Shaping a minibinder against a MerR family regulator

The target is a MerR HTH family regulatory protein from Gemmiger formicilis, possibly a single domain of it.

Target sequence: MPEDMKKLFQITEAARACSLSRSTLLRLEEKGLLTPAYTAPDSGRRYYDNHNVARIIQIEKLKAMGLC

The binder is a helical protein of 94 residues.

Starting design: SSSVFRELFRMFLKFLKAAGKDSSATKDHIKDLKKFRKKYKGSTSKSARTLLPMASEQLSELEAADGNKEEMIKIVRDYVDTFEAALKLAKEDS

The two are predicted to dock like this:
């Protein structure tokens, strides 16, 4: 795991922080629009950092202002 | 309502195109961001209210990078990726 990270979130906590569902986060990753800060090599478990959460929140704010 | 978005997005893309070739690219981008903030200061539009804080935050991040060009490119690229993601998702929801 990255040692200079202050805090990592598992998917349920990250989804709650962004006010989104877990499936939405997984879809963002599937589309190449989100890369978890760390993915455990043995389990495949995803960990998200504050940068991941901030980026998702920014995406939602941009969508809410009325693109297209 | 999306003209403010396109203006800022274009500025980011212009910077990324120039950054590896033009030694003035960073200074020009910082100048353009300051000009963008002045242009839309006090605007009541939803786009300006959303985008001005993002422009200000990028300026702060670029200042903290302290002339590190590689870091500055990463900062701006992150914003472009975020803007592209928002556009892609907005198209899918319409």

The site is mostly helical. The target's L28, L33, I59, L62, M65 and L67 form a hydrophobic surface, accompanied by polar residues such as K31, R55, Q58 and K63. The starting binder meets it with helices 3 and 4 and with F5 of helix 1. Every structure and binding outcome here is computed, not measured. Each design makes its swaps in the current lead, the best binder so far, and is compared with it.

1. What do E57Y and F83H do to the starting design? Binder E57 has no lasting contact, while F83 rests against target L62. Result: the design ranks far worse and has no reliable pose. Polar histidine may be a poor partner for leucine, though the tyrosine could also be responsible.

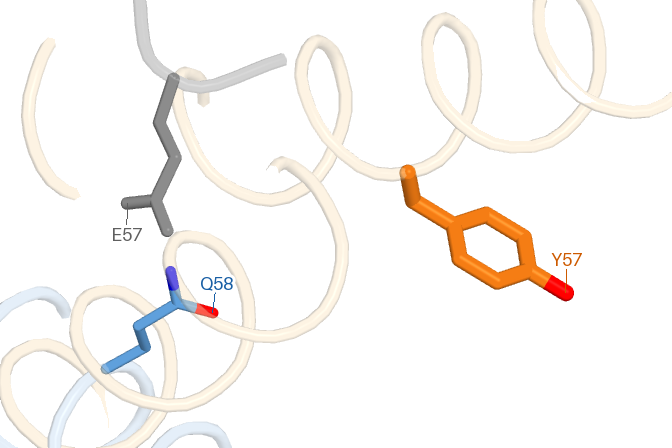
E57Y near target Q58, with the variant laid onto the earlier pose; close-ups show old side chains in gray, new ones in orange and target residues in blue. These views use one predicted model apiece and draw its polar contacts as dashes; the discussion ignores those that don't recur across predictions.

2. How does the binder fare with F5I, E57P and D93V? Its F5 touches target L62, M65 and L67, E57 has no regular partner, and D93 forms a salt bridge with target K63. Result: it underperforms badly in silico, and its placement is uncertain. Isoleucine has less reach, proline disrupts helices and valine cannot pair with a charge, so each is a plausible cause.

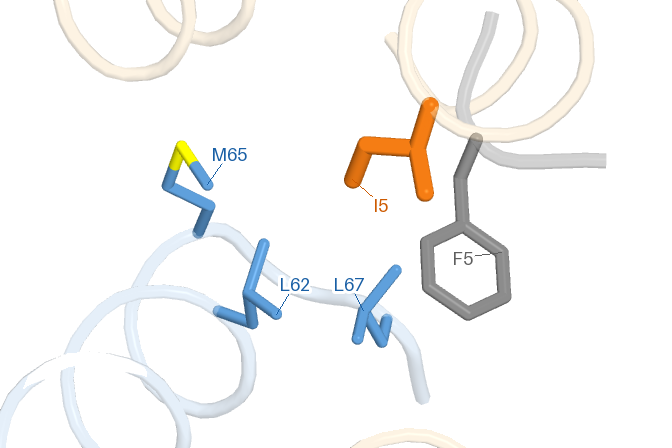
F5I with target L62, M65 and L67.

3. What follows from K46A and A86K? Binder K46 lies against target M65, and A86 against target L62. Result: the ranking falls steeply, with no dependable model of the complex. A long, charged lysine probably fits poorly where alanine faced a hydrophobic surface, but its effect is not isolated.

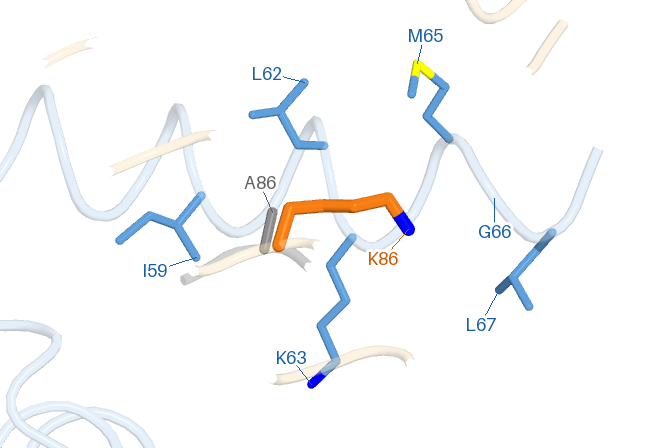
A86K with target I59, L62, K63, M65, G66 and L67.

4. Where do T50V, D78E and A86G take the design? Binder T50 touches target K61 and M65, D78 grazes target H51 and R55, and A86 meets target L62. Result: it outperforms the start in silico and becomes the current lead. V50 keeps the same partners, E78 hydrogen-bonds to target H51 and makes a salt bridge with R55, and G86 only skims the surface. Binder E57 gains a hydrogen bond to target Q58 and S47 meets target M65, while binder K46 and K88 loosen their contacts. Glutamate's extra reach and valine's greasier surface may both help.

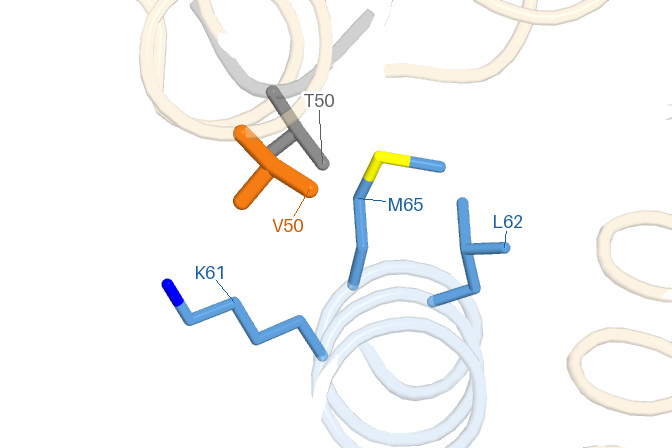
T50V with target K61, L62 and M65.

5. What is the effect of K46H with M54Q? Binder K46 now just brushes target M65, while M54 lies across target Q58 and L62. Result: this design ranks worse. H46 settles against target M65 and binder T82 hydrogen-bonds to target R55, but Q54 hardly reaches methionine's former partners, and binder E57 loses its bond to target Q58. Weaker hydrophobic cover of target L62 is a likely cost.

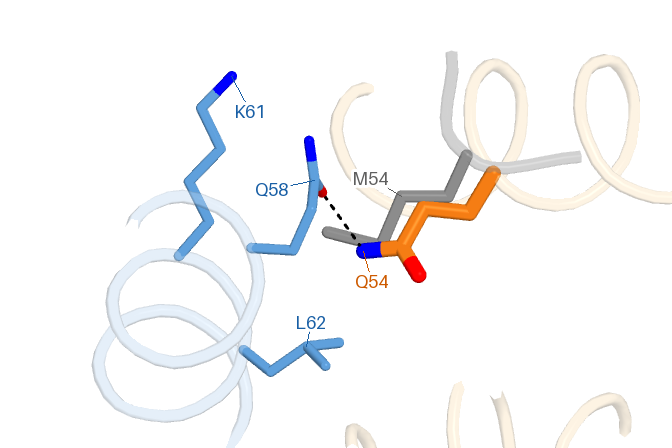
M54Q with target Q58, K61 and L62.

6. How do F12H, Y79T and T82V compare with the current lead? Binder F12 has no lasting target contact, Y79 grazes target Q58, and T82 touches target Q58 and I59. Result: the ranking is about level, and the swaps are not kept. V82 adds target R55 to its neighbors and binder K88 returns to target L33, while H12 and T79 make no regular contact. The swaps may be individually neutral or may offset one another.

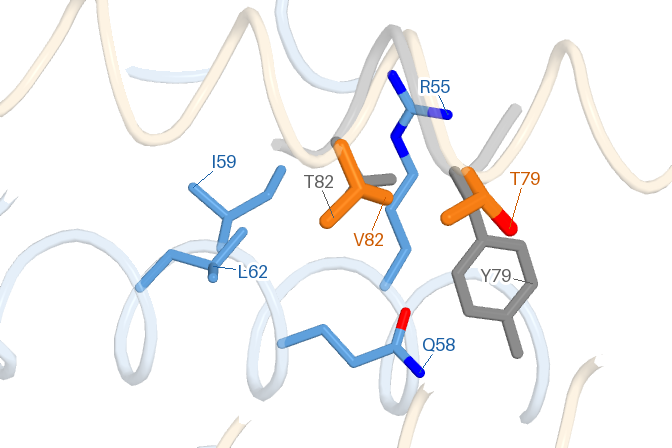
T82V and Y79T with target R55, Q58, I59 and L62.

7. What happens with L89I and A90Y? Binder L89 nestles among target L28, K31, L33 and K63, while A90 lightly touches target K63 and L67. Result: the pair underperforms by a wide margin in silico. I89 retains its partners except target K31, and Y90 lies against target G66 and L67, hydrogen-bonding to the G66 backbone. These contacts do not explain so large a drop, although isoleucine's branching or tyrosine's bulk might strain the fit.

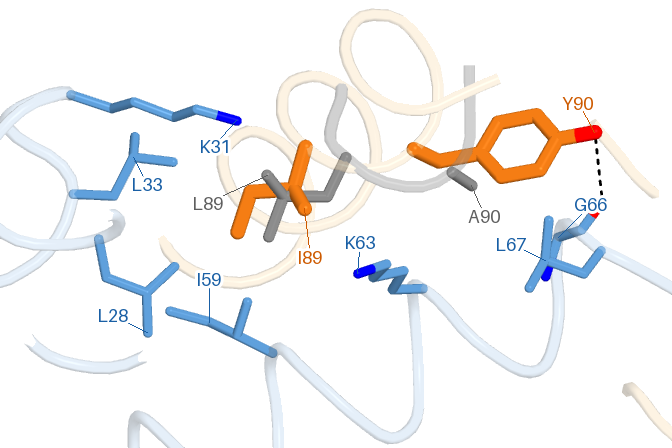
L89I and A90Y with target L28, K31, L33, I59, K63, G66 and L67.

8. What comes of K46I, L89Q and D93Y? Binder K46 skims target M65, L89 sits by target L28, K31, L33 and K63, and D93 pairs with target K63. Result: the design ranks far worse, and no convincing pose emerges. Putting an amide among leucines while removing a salt bridge could weaken this end of helix 4.

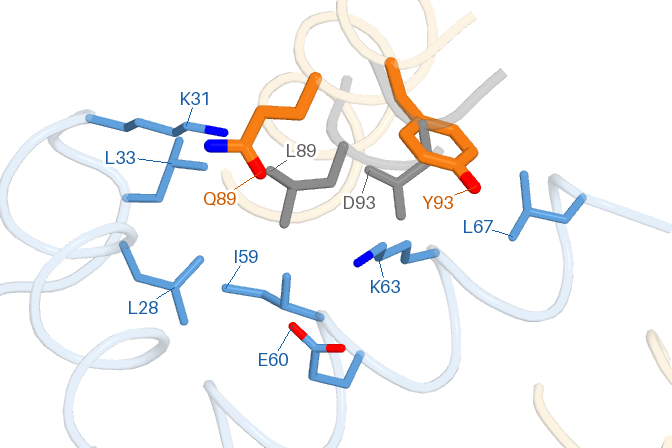
L89Q and D93Y, with the variant laid onto the earlier pose, beside target L28, K31, L33, I59, E60, K63 and L67.

9. How do E57Y, E78I and Y79P play out? Binder E57 hydrogen-bonds to target Q58, E78 engages target H51 and R55, and Y79 brushes target Q58. Result: the variant falls far behind in silico and cannot be placed with confidence. Isoleucine cannot reproduce glutamate's polar bonds, and proline may distort helix 4. E57Y has again appeared in a large drop, though never alone.

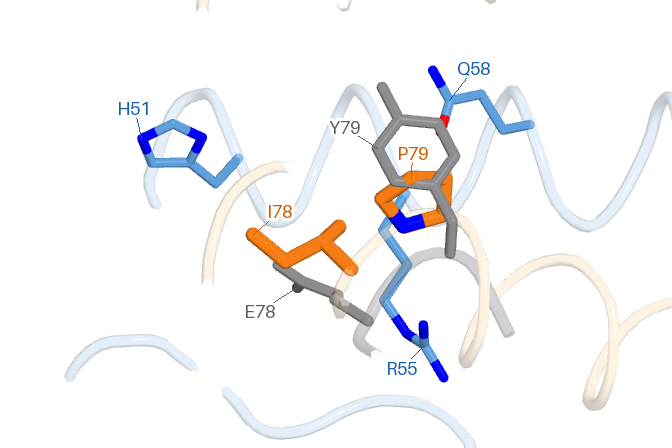
E78I and Y79P with target H51, R55 and Q58.

10. What about F5Y, V50N and A85Q? Binder F5 touches target L62 and M65, V50 meets target K61 and M65, and A85 faces target L33 and I59. Result: they rank far worse together, leaving the pose unresolved. Each brings a polar group to a largely hydrophobic contact, where shedding water is probably costly.

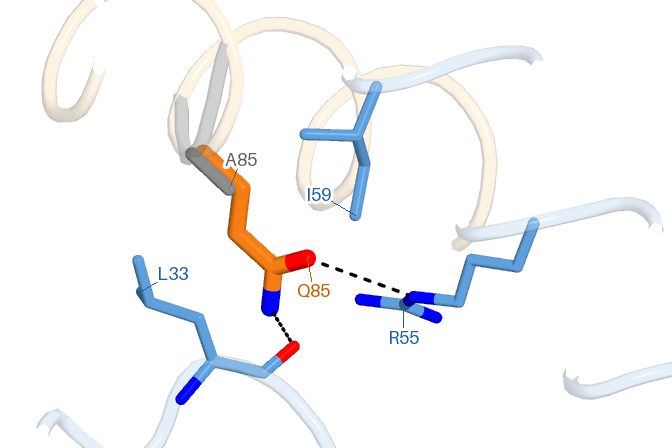
A85Q with target L33, R55 and I59.

11. What changes with Y79S, T82W and A85Y? Binder Y79 grazes target Q58, T82 lies against target Q58 and I59, and A85 against target L33 and I59. Result: the design underperforms heavily in silico, without a trustworthy pose. Large rings in place of small side chains probably crowd helix 4 away from target I59.

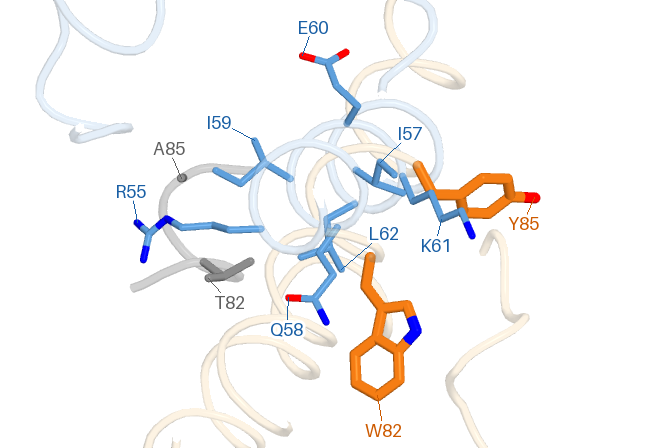
T82W and A85Y, with the variant laid onto the earlier pose, beside target R55, I57, Q58, I59, E60, K61 and L62.

12. How does T82V behave alongside K46S? Binder T82 contacts target Q58 and I59, and K46 only brushes target M65. Result: the design ranks better and takes over as the current lead. S46 has no lasting contact, while V82 touches target R55, Q58 and I59. Binder E61 gains a salt bridge with target R55, and Y79 leans on target Q58 and hydrogen-bonds to it. Valine plausibly suits the neighboring isoleucine. The level outcome of design 6 could reflect its missing tyrosine, but a contribution from serine here cannot be excluded.

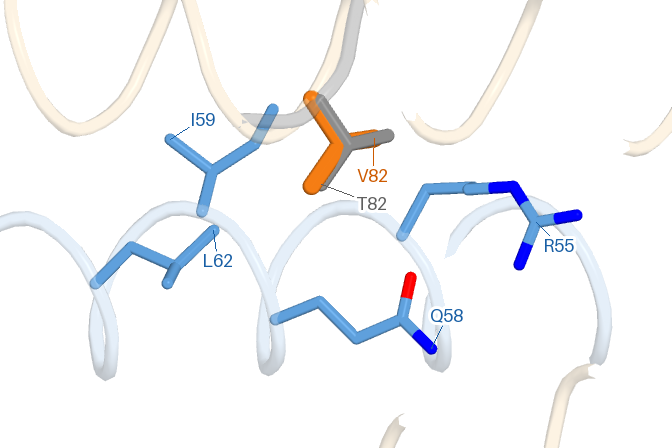
T82V with target R55, Q58, I59 and L62.

13. What do V50Y, L89D and A90V bring? Binder V50 meets target K61 and M65, L89 touches target L33 and K63, and A90 lies by target K63, G66 and L67. Result: a far worse ranking, with no clear binding arrangement. Aspartate puts a charge beside hydrophobic surface, and the larger residues at 50 and 90 may add crowding.

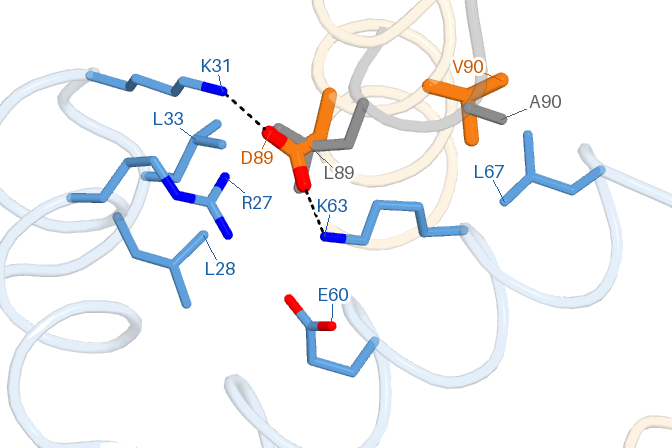
L89D and A90V with target R27, L28, K31, L33, E60, K63 and L67.

14. What do S46K and K88L do? Neither binder S46 nor K88 has a regular target partner. Result: the variant outperforms the current lead in silico and replaces it. The restored K46 touches target M65 and hydrogen-bonds to the backbone of A64, while L88 lies against target K31. Binder D81, A85 and L89 gain target L33, L28 and L20, respectively, although L89 leaves target L33 and binder E92 loses its salt bridge with target K31. Leucine may help by removing a positive charge near that lysine, but the swaps share the credit.

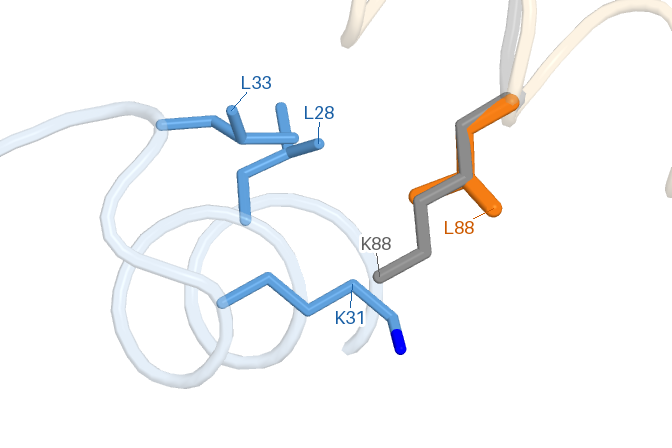
K88L, with the old binder laid onto the new pose, beside target L28, K31 and L33.

15. Do K46R and G86A shift the ranking? Binder K46 engages target A64 and M65, and G86 skims target I59, L62, K63 and L67. Result: it scarcely moves, so the current lead stays. R46 keeps target M65 but lacks the backbone bond, A86 meets target L62, and binder E78 lies closer against target H51. Either glycine or alanine seems to fit position 86.

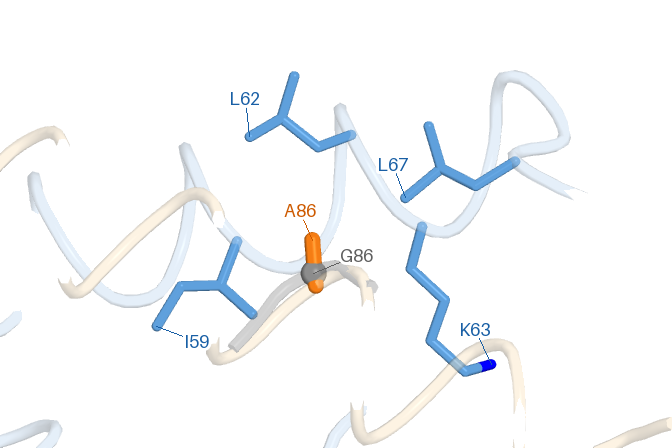
G86A with target I59, L62, K63 and L67.

16. How does the interface respond to Y79F and L89P? Binder Y79 touches target R55 and Q58, hydrogen-bonding to the latter, while L89 reaches target L20, T24, L28 and K63. Result: the design ranks far worse. F79 retains only target R55, and P89 just grazes target K63. Binder F5, E57 and D81 lose their contacts with target M65, Q58 and L33, respectively. Proline probably both vacates a hydrophobic niche and disturbs the helix, and the missing hydroxyl may add to the cost.

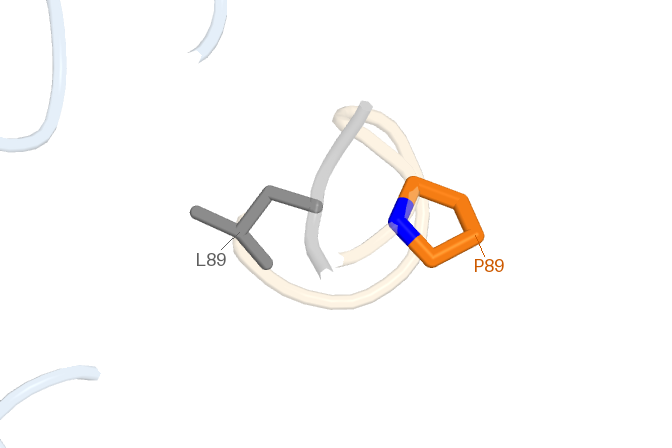
L89P, with the old binder laid onto the new pose and no target residue near enough to draw.

17. What is the outcome of S47A and V50I? Binder S47 brushes target M65, and V50 rests on target K61 and M65. Result: the design performs much like the current lead in silico and is not adopted. Both new residues keep the old contacts, suggesting that position 50 has room for a slightly larger aliphatic side chain.

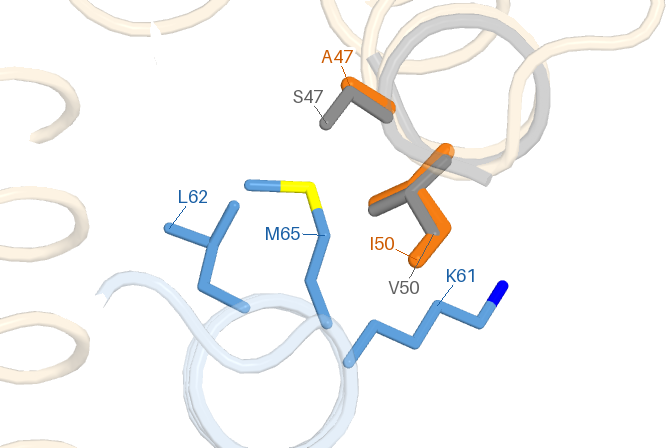
V50I and S47A with target K61, L62 and M65.

18. What happens when V50Y joins E78W? Binder V50 touches target K61 and M65, while E78 bonds with target H51 and R55. Result: the variant underperforms sharply in silico. Y50 keeps only target M65, and W78 lies against target R55 and Q58 without the polar bonds. Binder D81 takes up a salt bridge with target R55, and V82 and A90 gain contacts, but F5 and K46 lose target M65 and E57 loses target Q58. The bulky rings seem to shift the binder's seating.

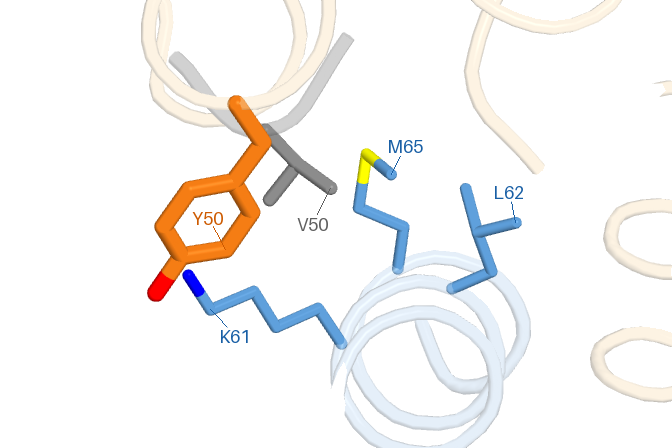
V50Y with target K61, L62 and M65.

19. Where do D81E and L87A leave the design? Binder D81 touches target L33, and L87 touches target L67. Result: it ranks about the same, and the current lead is retained. E81 keeps its partner, A87 hardly reaches target L67, and binder A90 meets target G66. Both positions appear fairly tolerant.

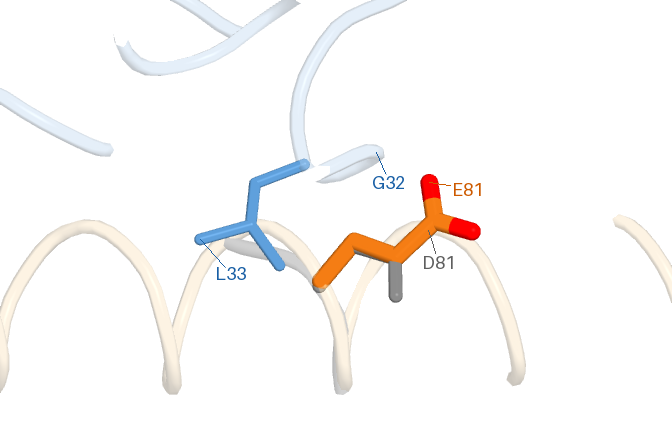
D81E with target G32 and L33.

The best overall is design 14, which ranks far better than the start and has a confidently predicted interface. It carries T50V, D78E, T82V, A86G and K88L.

Final design: SSSVFRELFRMFLKFLKAAGKDSSATKDHIKDLKKFRKKYKGSTSKSARVLLPMASEQLSELEAADGNKEEMIKIVREYVDVFEAGLLLAKEDS

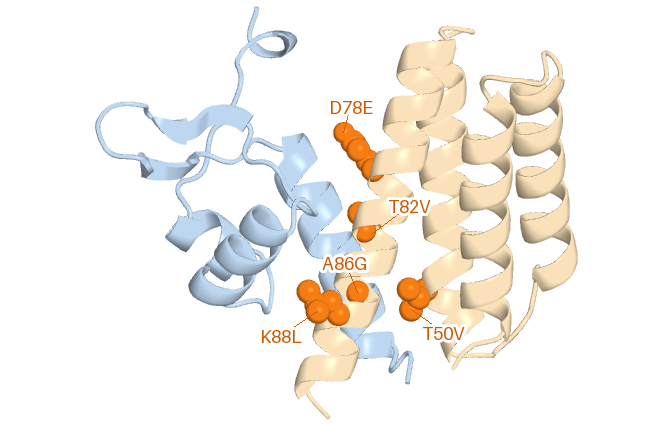
The whole final complex, with the target pale blue, the binder pale orange and side chains that differ from the start as orange spheres.

What does this target want from a binder? The predictions favor hydrophobic cover for target L62, M65 and L67, supplied by binder F5, L51, M54, F83 and valine or isoleucine at 50. Along helix 4 they favor compact residues facing target I59 and its neighbors: valine at 82, alanine at 85, and glycine or alanine at 86. Leucine at 88 lies against target K31, and leucine at 89 reaches target L20, T24 and L28. Every design that replaces L89 ranks far worse, although always with other swaps present.

Around that core, the models favor matched polar partners. Binder E78 serves target H51 and R55, with E61 also pairing with R55. Binder E57 and Y79 hydrogen-bond to target Q58, while E92 and D93 pair with target R27 and K63. Binder positions 46, 47, 81 and 87 look more flexible. With the caution that the swaps come in groups, the predictions argue against proline within the helices, polar or charged groups on the hydrophobic face, large rings at 50, 82 or 85, and removing the acid at 78.